Nanobody side chains at the surface of a bleomycin resistance protein

The surface covered by this 119-residue nanobody is a largely hydrophobic patch on the bleomycin resistance protein of Achromobacter, formed by several strands and a neighboring helix.

Target sequence: MNFQITVSSIEPLLDALSEAGWPLYLAPEEKWYRSNAVELGVRQFLVQDPDGYLVRFSAKVGERKCWAAVVDK

Starting nanobody: QVQLAETGGGLVQPGGARTLSCAASESITSLIALGWYRQAPGKPRELVAEIYSIGVAIYGDSLKGRFTISRDNAANTVNLQMNNLAPEDTALYYCNARVYSGGSQSNYWGQGTQVTVSS

In silico complex, binder last:
């Protein structure tokens, strides 16, 4: 159901949405996802388009070594 | 595949105005984002403005207020209105479209249109 848009940074979008008075569906959050030997960090938020469909904006913020990667080795 | 064609470049005096237009080969309402980047000789390409499918627009640093991006769905174009132009705005202006293709995002670029601001 969610449509995801990957961007280099979410901050300009958050600023533009705030200036437009466009409410967010889900406030900005930082999430870390496992990908093989590393975890990938993203900052993301949800907004509704004019028709009410959810759109997620996501930007990569980093990588870190995953100690649980021993299971994947 | 998205093909993009820029028009509207040329020579302009300082303080002048100019509108750039970009025609897309696919419906612009089906794209993730449409926008303009610019590159001056010896410098990296930088964001000028882009408008996302939901209608939100973002601008390069210090360009908001002078530059305005808009979509014209009937003409299937994205337009960049540039006001109060200065020599530092001299650059090759590229249209960019972002789309989903095969589960990932892809970028398509036009050939660019030159804007030259000189007295």
């Amino acid at each position: 159901m969610n449509f995801q848009i990957t961007v280099s940074s979410i901050e300009p979008l958050l600023d533009a949405l705030s200036e437009a008075g466009w409410p967010l569906y889900l406030a900005p959050e930082e999430k870390w996802y496992r990908s093989n030997a590393v975890e990938l960090g993203v900052r993301q938020f949800l907004v509704q388009d004019p028709d009410g469909y959810l759109v997620r904006f996501s930007a990569k913020v980093g990588e870190r070594k995953c100690w649980a990667a021993v299971v994947d080795k | 595949q998205v093909q993009l064609a820029e028009t509207g470049g040329g020579l302009v005096q300082p303080g002048g105005a100019r509108t750039l237009s970009c025609a897309a080969s696919e419906s612009i309402t089906s794209l993730i984002a449409l926008g303009w980047y610019r590159q001056a000789p010896g410098k990296p390409r930088e964001l000028v403005a882009e408008i996302y499918s939901i209608g939100v627009a973002i601008y390069g640093d210090s360009l908001k207020g002078r530059f305005t991006i808009s979509r014209d769905n009937a003409a299937n174009t994205v337009n960049l209105q540039m006001n109060n132009l200065a020599p530092e705005d001299t650059a090759l202006y590229y249209c960019n479209a972002r789309v989903y293709s095969g589960g990932s995002q892809s970028n398509y670029w036009g050939q660019g249109t030159q804007v030259t601001v000189s007295s």

Residues are numbered sequentially along each chain, without an antibody numbering scheme. None of these nanobodies has been made or assayed, and all structures and binding effects are computed. Each round makes one or more swaps in the current lead, initially the starting nanobody, and is compared with it.

Round 1 makes the CDR3 swap Tyr100→Asp, and predicted affinity is about unchanged. The tyrosine hydrogen-bonds to the backbone of target Gln4, whereas aspartate only grazes target Phe3. Binder Gln105 moves its hydrogen bond from target Thr6 to Gln4, which may compensate. The current lead stays.

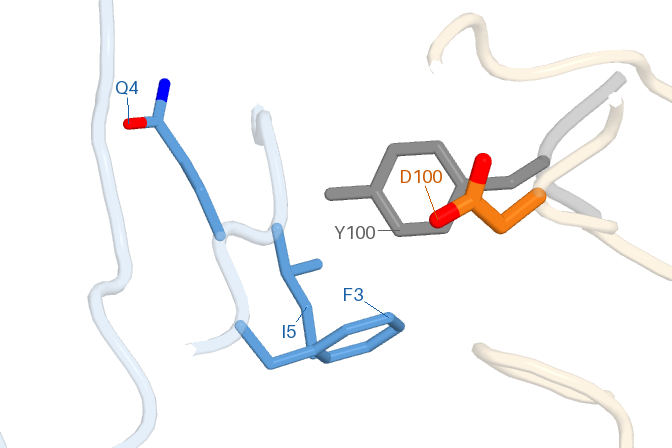
Tyr100→Asp beside target Phe3, Gln4 and Ile5, with the old side chain gray, the new one orange and target residues blue. In every panel, a dashed line is a polar contact in that particular model; only those that persist from model to model count as bonds in the text.

Round 2 tries Ala57→Val in CDR2, which is predicted to be harmless but no help. Either side chain merely brushes target Ala16, so the added bulk finds little to bury. The swap is not kept.

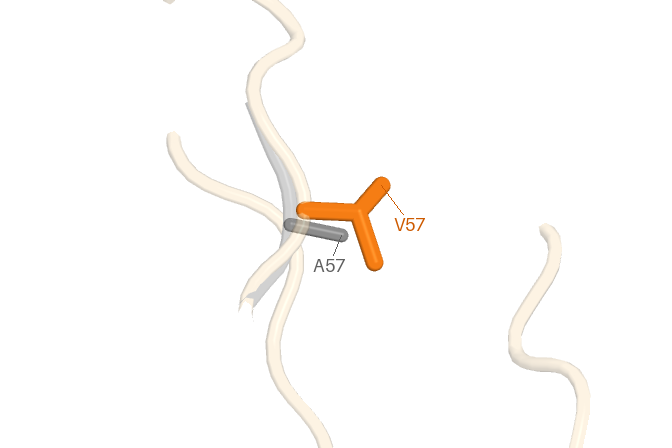
Ala57→Val, with no target residue near enough to be drawn.

In round 3, the CDR2 swap Ser53→Trp ranks far lower. The serine makes only glancing contact with target Ile5, and with tryptophan the complex cannot be modelled reliably. The large double ring may not fit here.

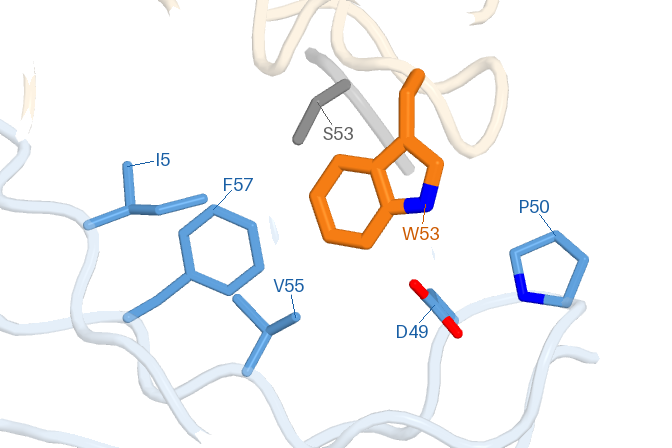
Ser53→Trp with target Ile5, Asp49, Pro50, Val55 and Phe57.

Round 4 pairs Ile58→Leu in CDR2 with Gln105→Met in CDR3, for a large predicted loss. In the current lead, Ile58 rests on Pro12 and Leu13 of the target helix, and Gln105 hydrogen-bonds to the backbone of target Thr6. Leucine branches differently and methionine cannot replace that bond, but the variant has no dependable binding geometry, and either swap could be responsible.

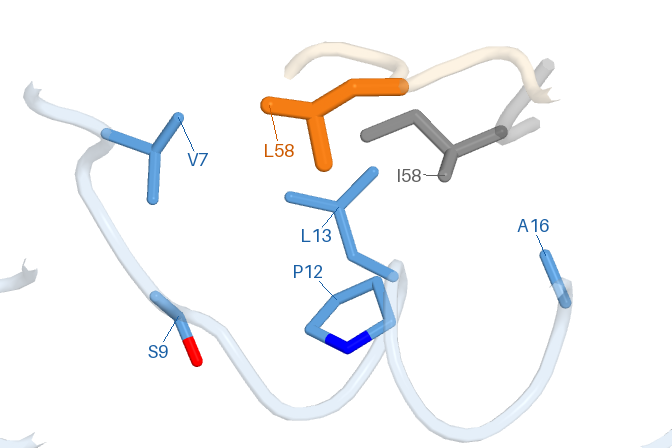
Ile58→Leu with target Val7, Pro12, Leu13 and Ala16.

Round 5 makes Val56→Ile in CDR2 and ranks higher. Both residues lie against target Ala16 and Leu17, so the extra carbon probably fills the same hydrophobic space more completely. This variant becomes the current lead.

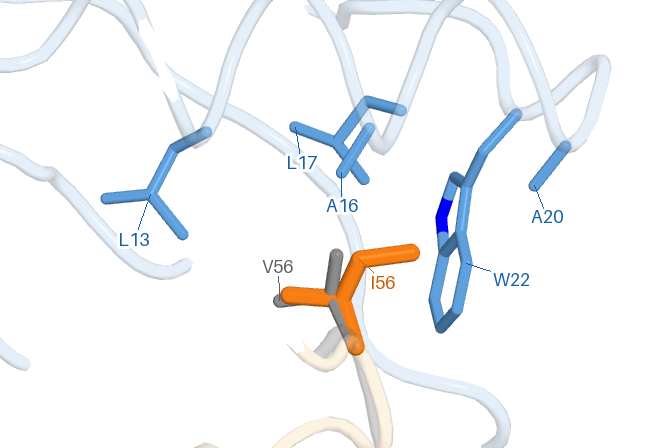
Val56→Ile with target Leu13, Ala16, Leu17, Ala20 and Trp22.

Round 6 combines Ile32→Leu in CDR1 with Ile58→Leu, and predicted affinity falls sharply. Leu32 adds target Phe3 to the existing contact with target Ile5, and Leu58 still meets target Pro12 and Leu13. Elsewhere, binder Ile54 gains target Val47, but binder Ile56, Tyr100 and Gln105 lose interactions with target Ala16, Gln4 and Thr6, respectively. The interface seems to shift. Leu58, shared with round 4, is a suspect, although neither round isolates it.

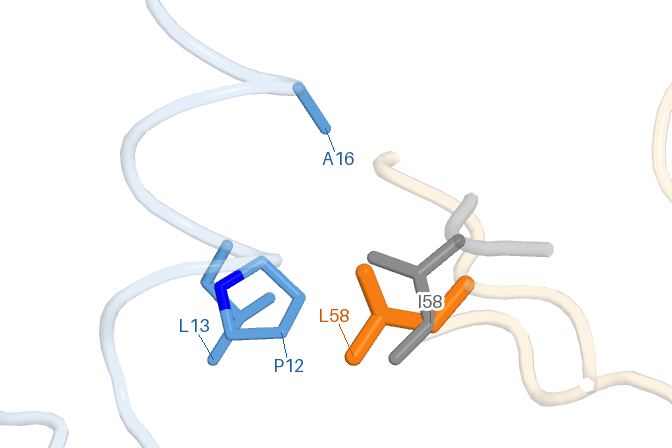
Ile58→Leu with target Pro12, Leu13 and Ala16.

Round 7 applies Tyr100→Asp to the current lead, which now carries Ile56, and the two rank about level. The tyrosine's contact with target Phe3 and backbone bond to target Gln4 disappear, as does the hydrogen bond from binder Gln105 to target Thr6. These interactions apparently contribute little. The swap is not adopted.

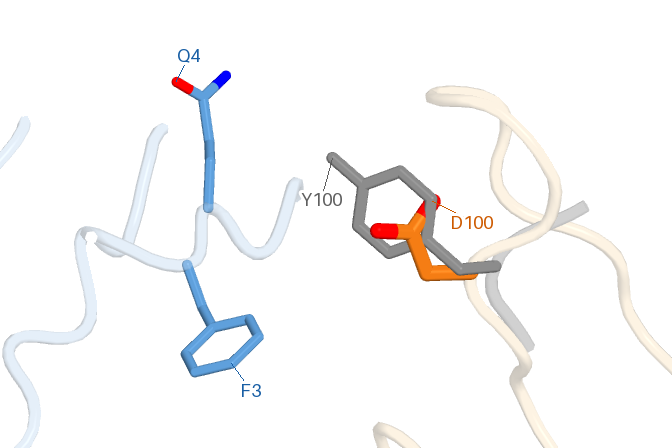
Tyr100→Asp with target Phe3 and Gln4.

In round 8, Ile58→Gly is expected to reduce affinity greatly. Glycine removes the side chain covering target Pro12 and Leu13, and no reliable complex emerges. Hydrophobic contact with the helix probably matters here, though glycine may also loosen the nanobody backbone.

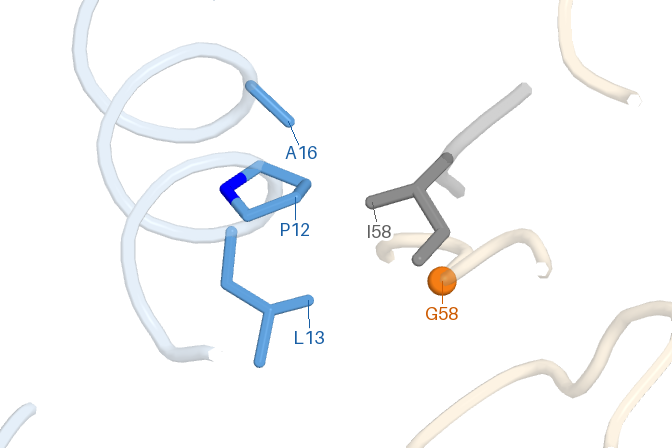
Ile58→Gly with target Pro12, Leu13 and Ala16.

Round 9 joins Ile54→Thr in CDR2 to Tyr100→Trp, and is predicted to be very harmful. Ile54 sits among target Trp22, Asp49, Val55 and Phe57, mostly nonpolar surroundings that would poorly suit a smaller side chain with a hydroxyl. Tryptophan also adds bulk beside target Phe3 and Gln4. The variant's placement is uncertain, and the two effects cannot be separated.

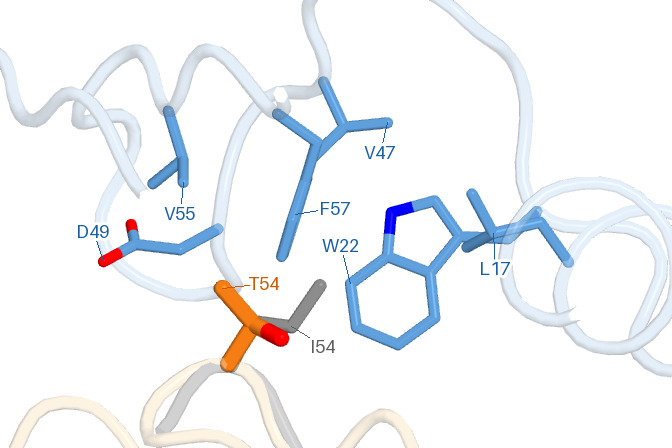
Ile54→Thr with target Trp22, Asp49, Val55 and Phe57.

Round 10 makes Ser53→Tyr with the CDR3 swap Arg98→Ser, giving a predicted gain. Where serine hardly reached the target, Tyr53 lies against target Phe3, Ile5, Asp49 and Val55 and hydrogen-bonds to Asp49. Ser98 gives up the arginine's bond to the backbone of target Thr6. Binder Ile54 trades target Val55 for Pro50, and binder Ile56 reaches target Trp22. The tyrosine is the likelier source of the gain, offering a flat nonpolar ring and a polar tip with less bulk than tryptophan, but it is not tested alone. Both swaps enter the current lead.

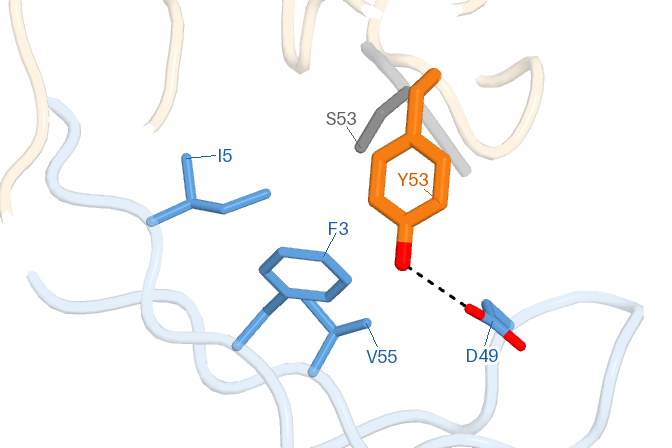
Ser53→Tyr with target Phe3, Ile5, Asp49 and Val55.

With Ile54→Val in round 11, predicted affinity falls. Valine keeps target Trp22 and Asp49 but loses target Pro50 and Phe57. Being one carbon smaller, it probably leaves the site underfilled.

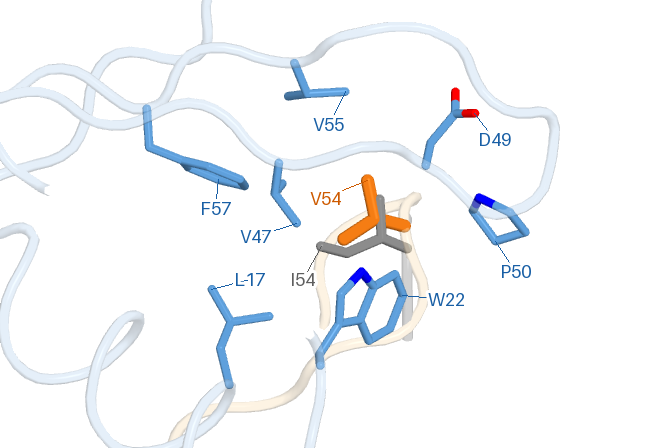
Ile54→Val with target Trp22, Asp49, Pro50 and Phe57.

Round 12 tries Tyr53→Gly with Ile54→Asp and ranks far lower. The model no longer settles on a binding arrangement. Plausibly, losing the ring and its hydrogen bond compounds the cost of placing a negative charge near target Asp49 and the hydrophobic residues around it.

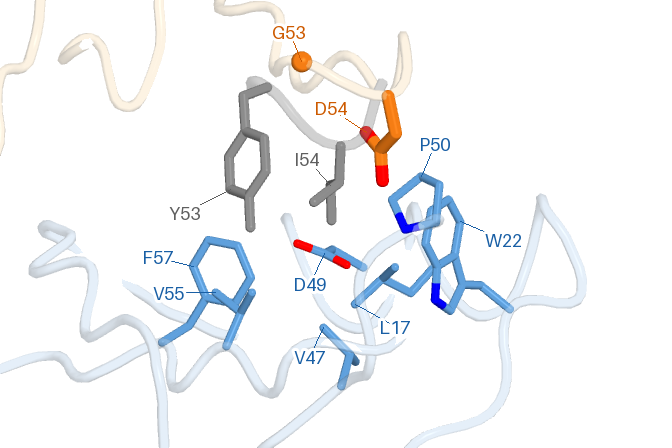
Tyr53→Gly and Ile54→Asp, laid onto the earlier design's pose, with target Trp22, Asp49, Val55 and Phe57.

Round 13 couples Tyr53→Trp with Ile54→Val, and the predicted loss is large. No trustworthy complex remains to show what replaces their contacts around target Asp49. Each incoming residue has already ranked lower alone, so both may contribute.

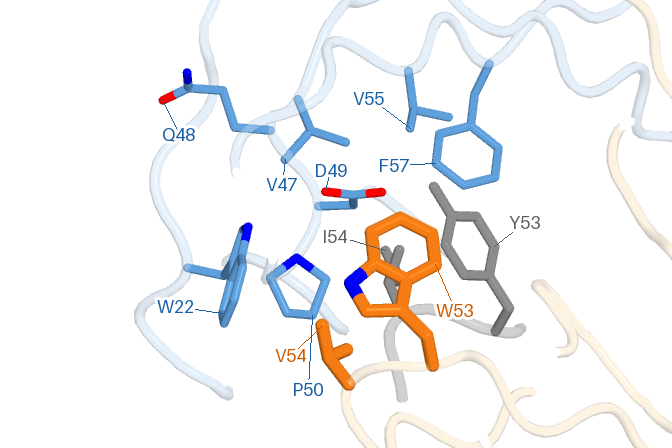
Tyr53→Trp and Ile54→Val with target Trp22, Asp49, Pro50, Val55 and Phe57.

In round 14, Ile32→Leu together with Tyr100→Ala is expected to enhance affinity. Leucine keeps the contact with target Ile5, while alanine abandons target Phe3 and Gln4, including the backbone hydrogen bond. The contacts do not explain the gain, and neither swap can take sole credit. Both are carried forward, and the tolerance of Leu32 here adds to the suspicion on Leu58 in round 6.

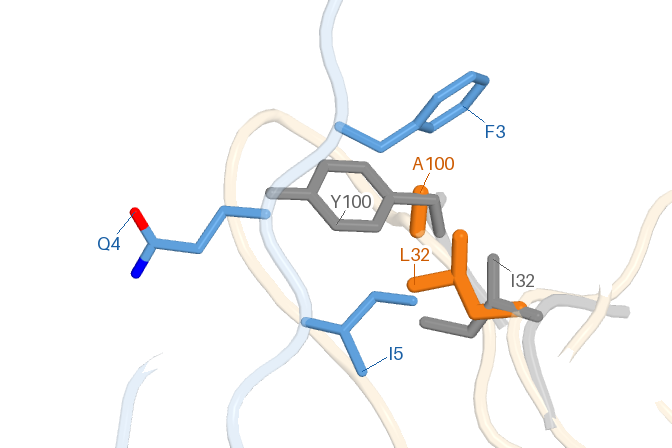
Ile32→Leu and Tyr100→Ala with target Phe3, Gln4 and Ile5.

Round 15 makes Tyr53→Phe and Ile56→Phe, and predicted affinity drops steeply. Phe53 retains target Phe3, Ile5 and Val55 but, lacking the hydroxyl, loses target Asp49. Phe56 adds target Leu13 and Phe57 to Leu17 and Trp22, while binder Ile54 loses target Pro50. The missing hydrogen bond, crowding by the ring at 56, or both may outweigh the added contact.

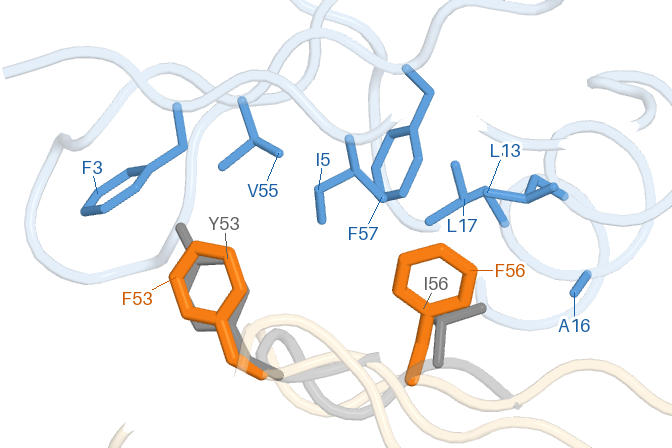
Tyr53→Phe and Ile56→Phe with target Phe3, Ile5, Leu13, Leu17, Val55 and Phe57.

Round 16 tries Leu32→Glu, which is predicted to be harmful. Glutamate still touches target Ile5, but a charged group is likely a poor partner for that hydrocarbon side chain.

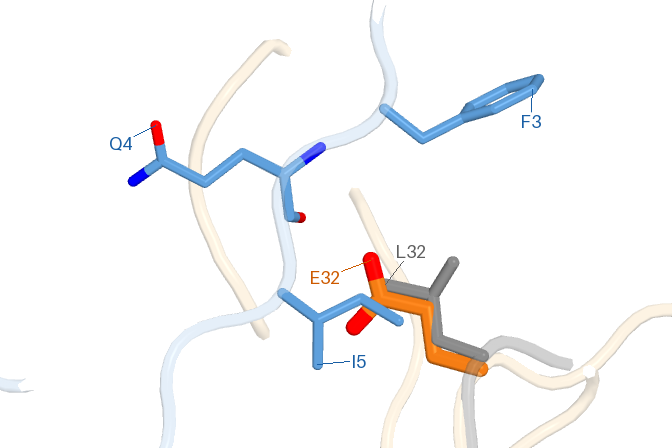
Leu32→Glu with target Phe3, Gln4 and Ile5.

Round 17 combines Leu32→Phe with Tyr53→Trp and ranks far lower. Both original residues meet target Ile5, so enlarging them may crowd the same spot, although the modelled complex is too uncertain to tell. Trp53 accompanies a large predicted loss wherever it appears, leaving the effect of Phe32 unknown.

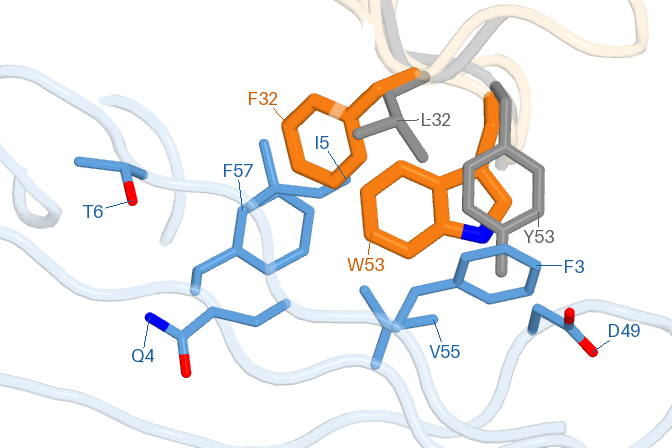
Leu32→Phe and Tyr53→Trp, laid onto the earlier design's pose, with target Phe3, Ile5, Asp49 and Val55.

The best design overall comes from round 14 and carries Ile32→Leu, Ser53→Tyr, Val56→Ile, Arg98→Ser and Tyr100→Ala. It ranks far higher than the starting nanobody, and its interface is predicted with confidence.

Final nanobody: QVQLAETGGGLVQPGGARTLSCAASESITSLLALGWYRQAPGKPRELVAEIYYIGIAIYGDSLKGRFTISRDNAANTVNLQMNNLAPEDTALYYCNASVASGGSQSNYWGQGTQVTVSS

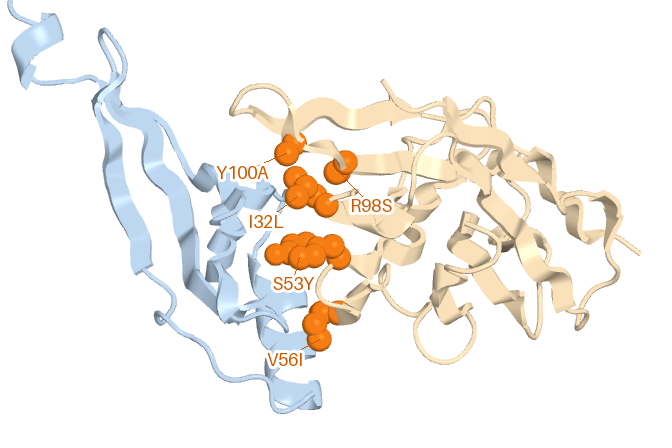
The final complex, with the target pale blue, the nanobody pale orange and side chains that differ from the start as orange spheres.

For this target, the predictions favor a closely fitted, mostly hydrophobic CDR2. Tyrosine at binder position 53 covers target Phe3, Ile5 and Val55 while hydrogen-bonding to Asp49. Isoleucine is preferred at 54, against target Trp22, Pro50 and Phe57; at 56, against target Leu17 and Trp22; and at 58, against target Pro12 and Leu13. Position 32 suits an aliphatic side chain beside target Ile5.

Binder Tyr52 contacts target Ile5, Val7, Leu13 and Phe57, and framework Lys64 forms a salt bridge with target Glu19, but neither is varied. Binder Gln105 keeps its backbone bond to target Thr6, with its importance unresolved, while the long side chains at 98 and 100 appear dispensable. The predictions argue against tryptophan at 53, a smaller residue at 54, glycine at 58 and glutamate at 32. Less certainly, because they appear only in paired swaps, they also disfavor polar residues at 54, phenylalanine at 53 or 56, and leucine at 58.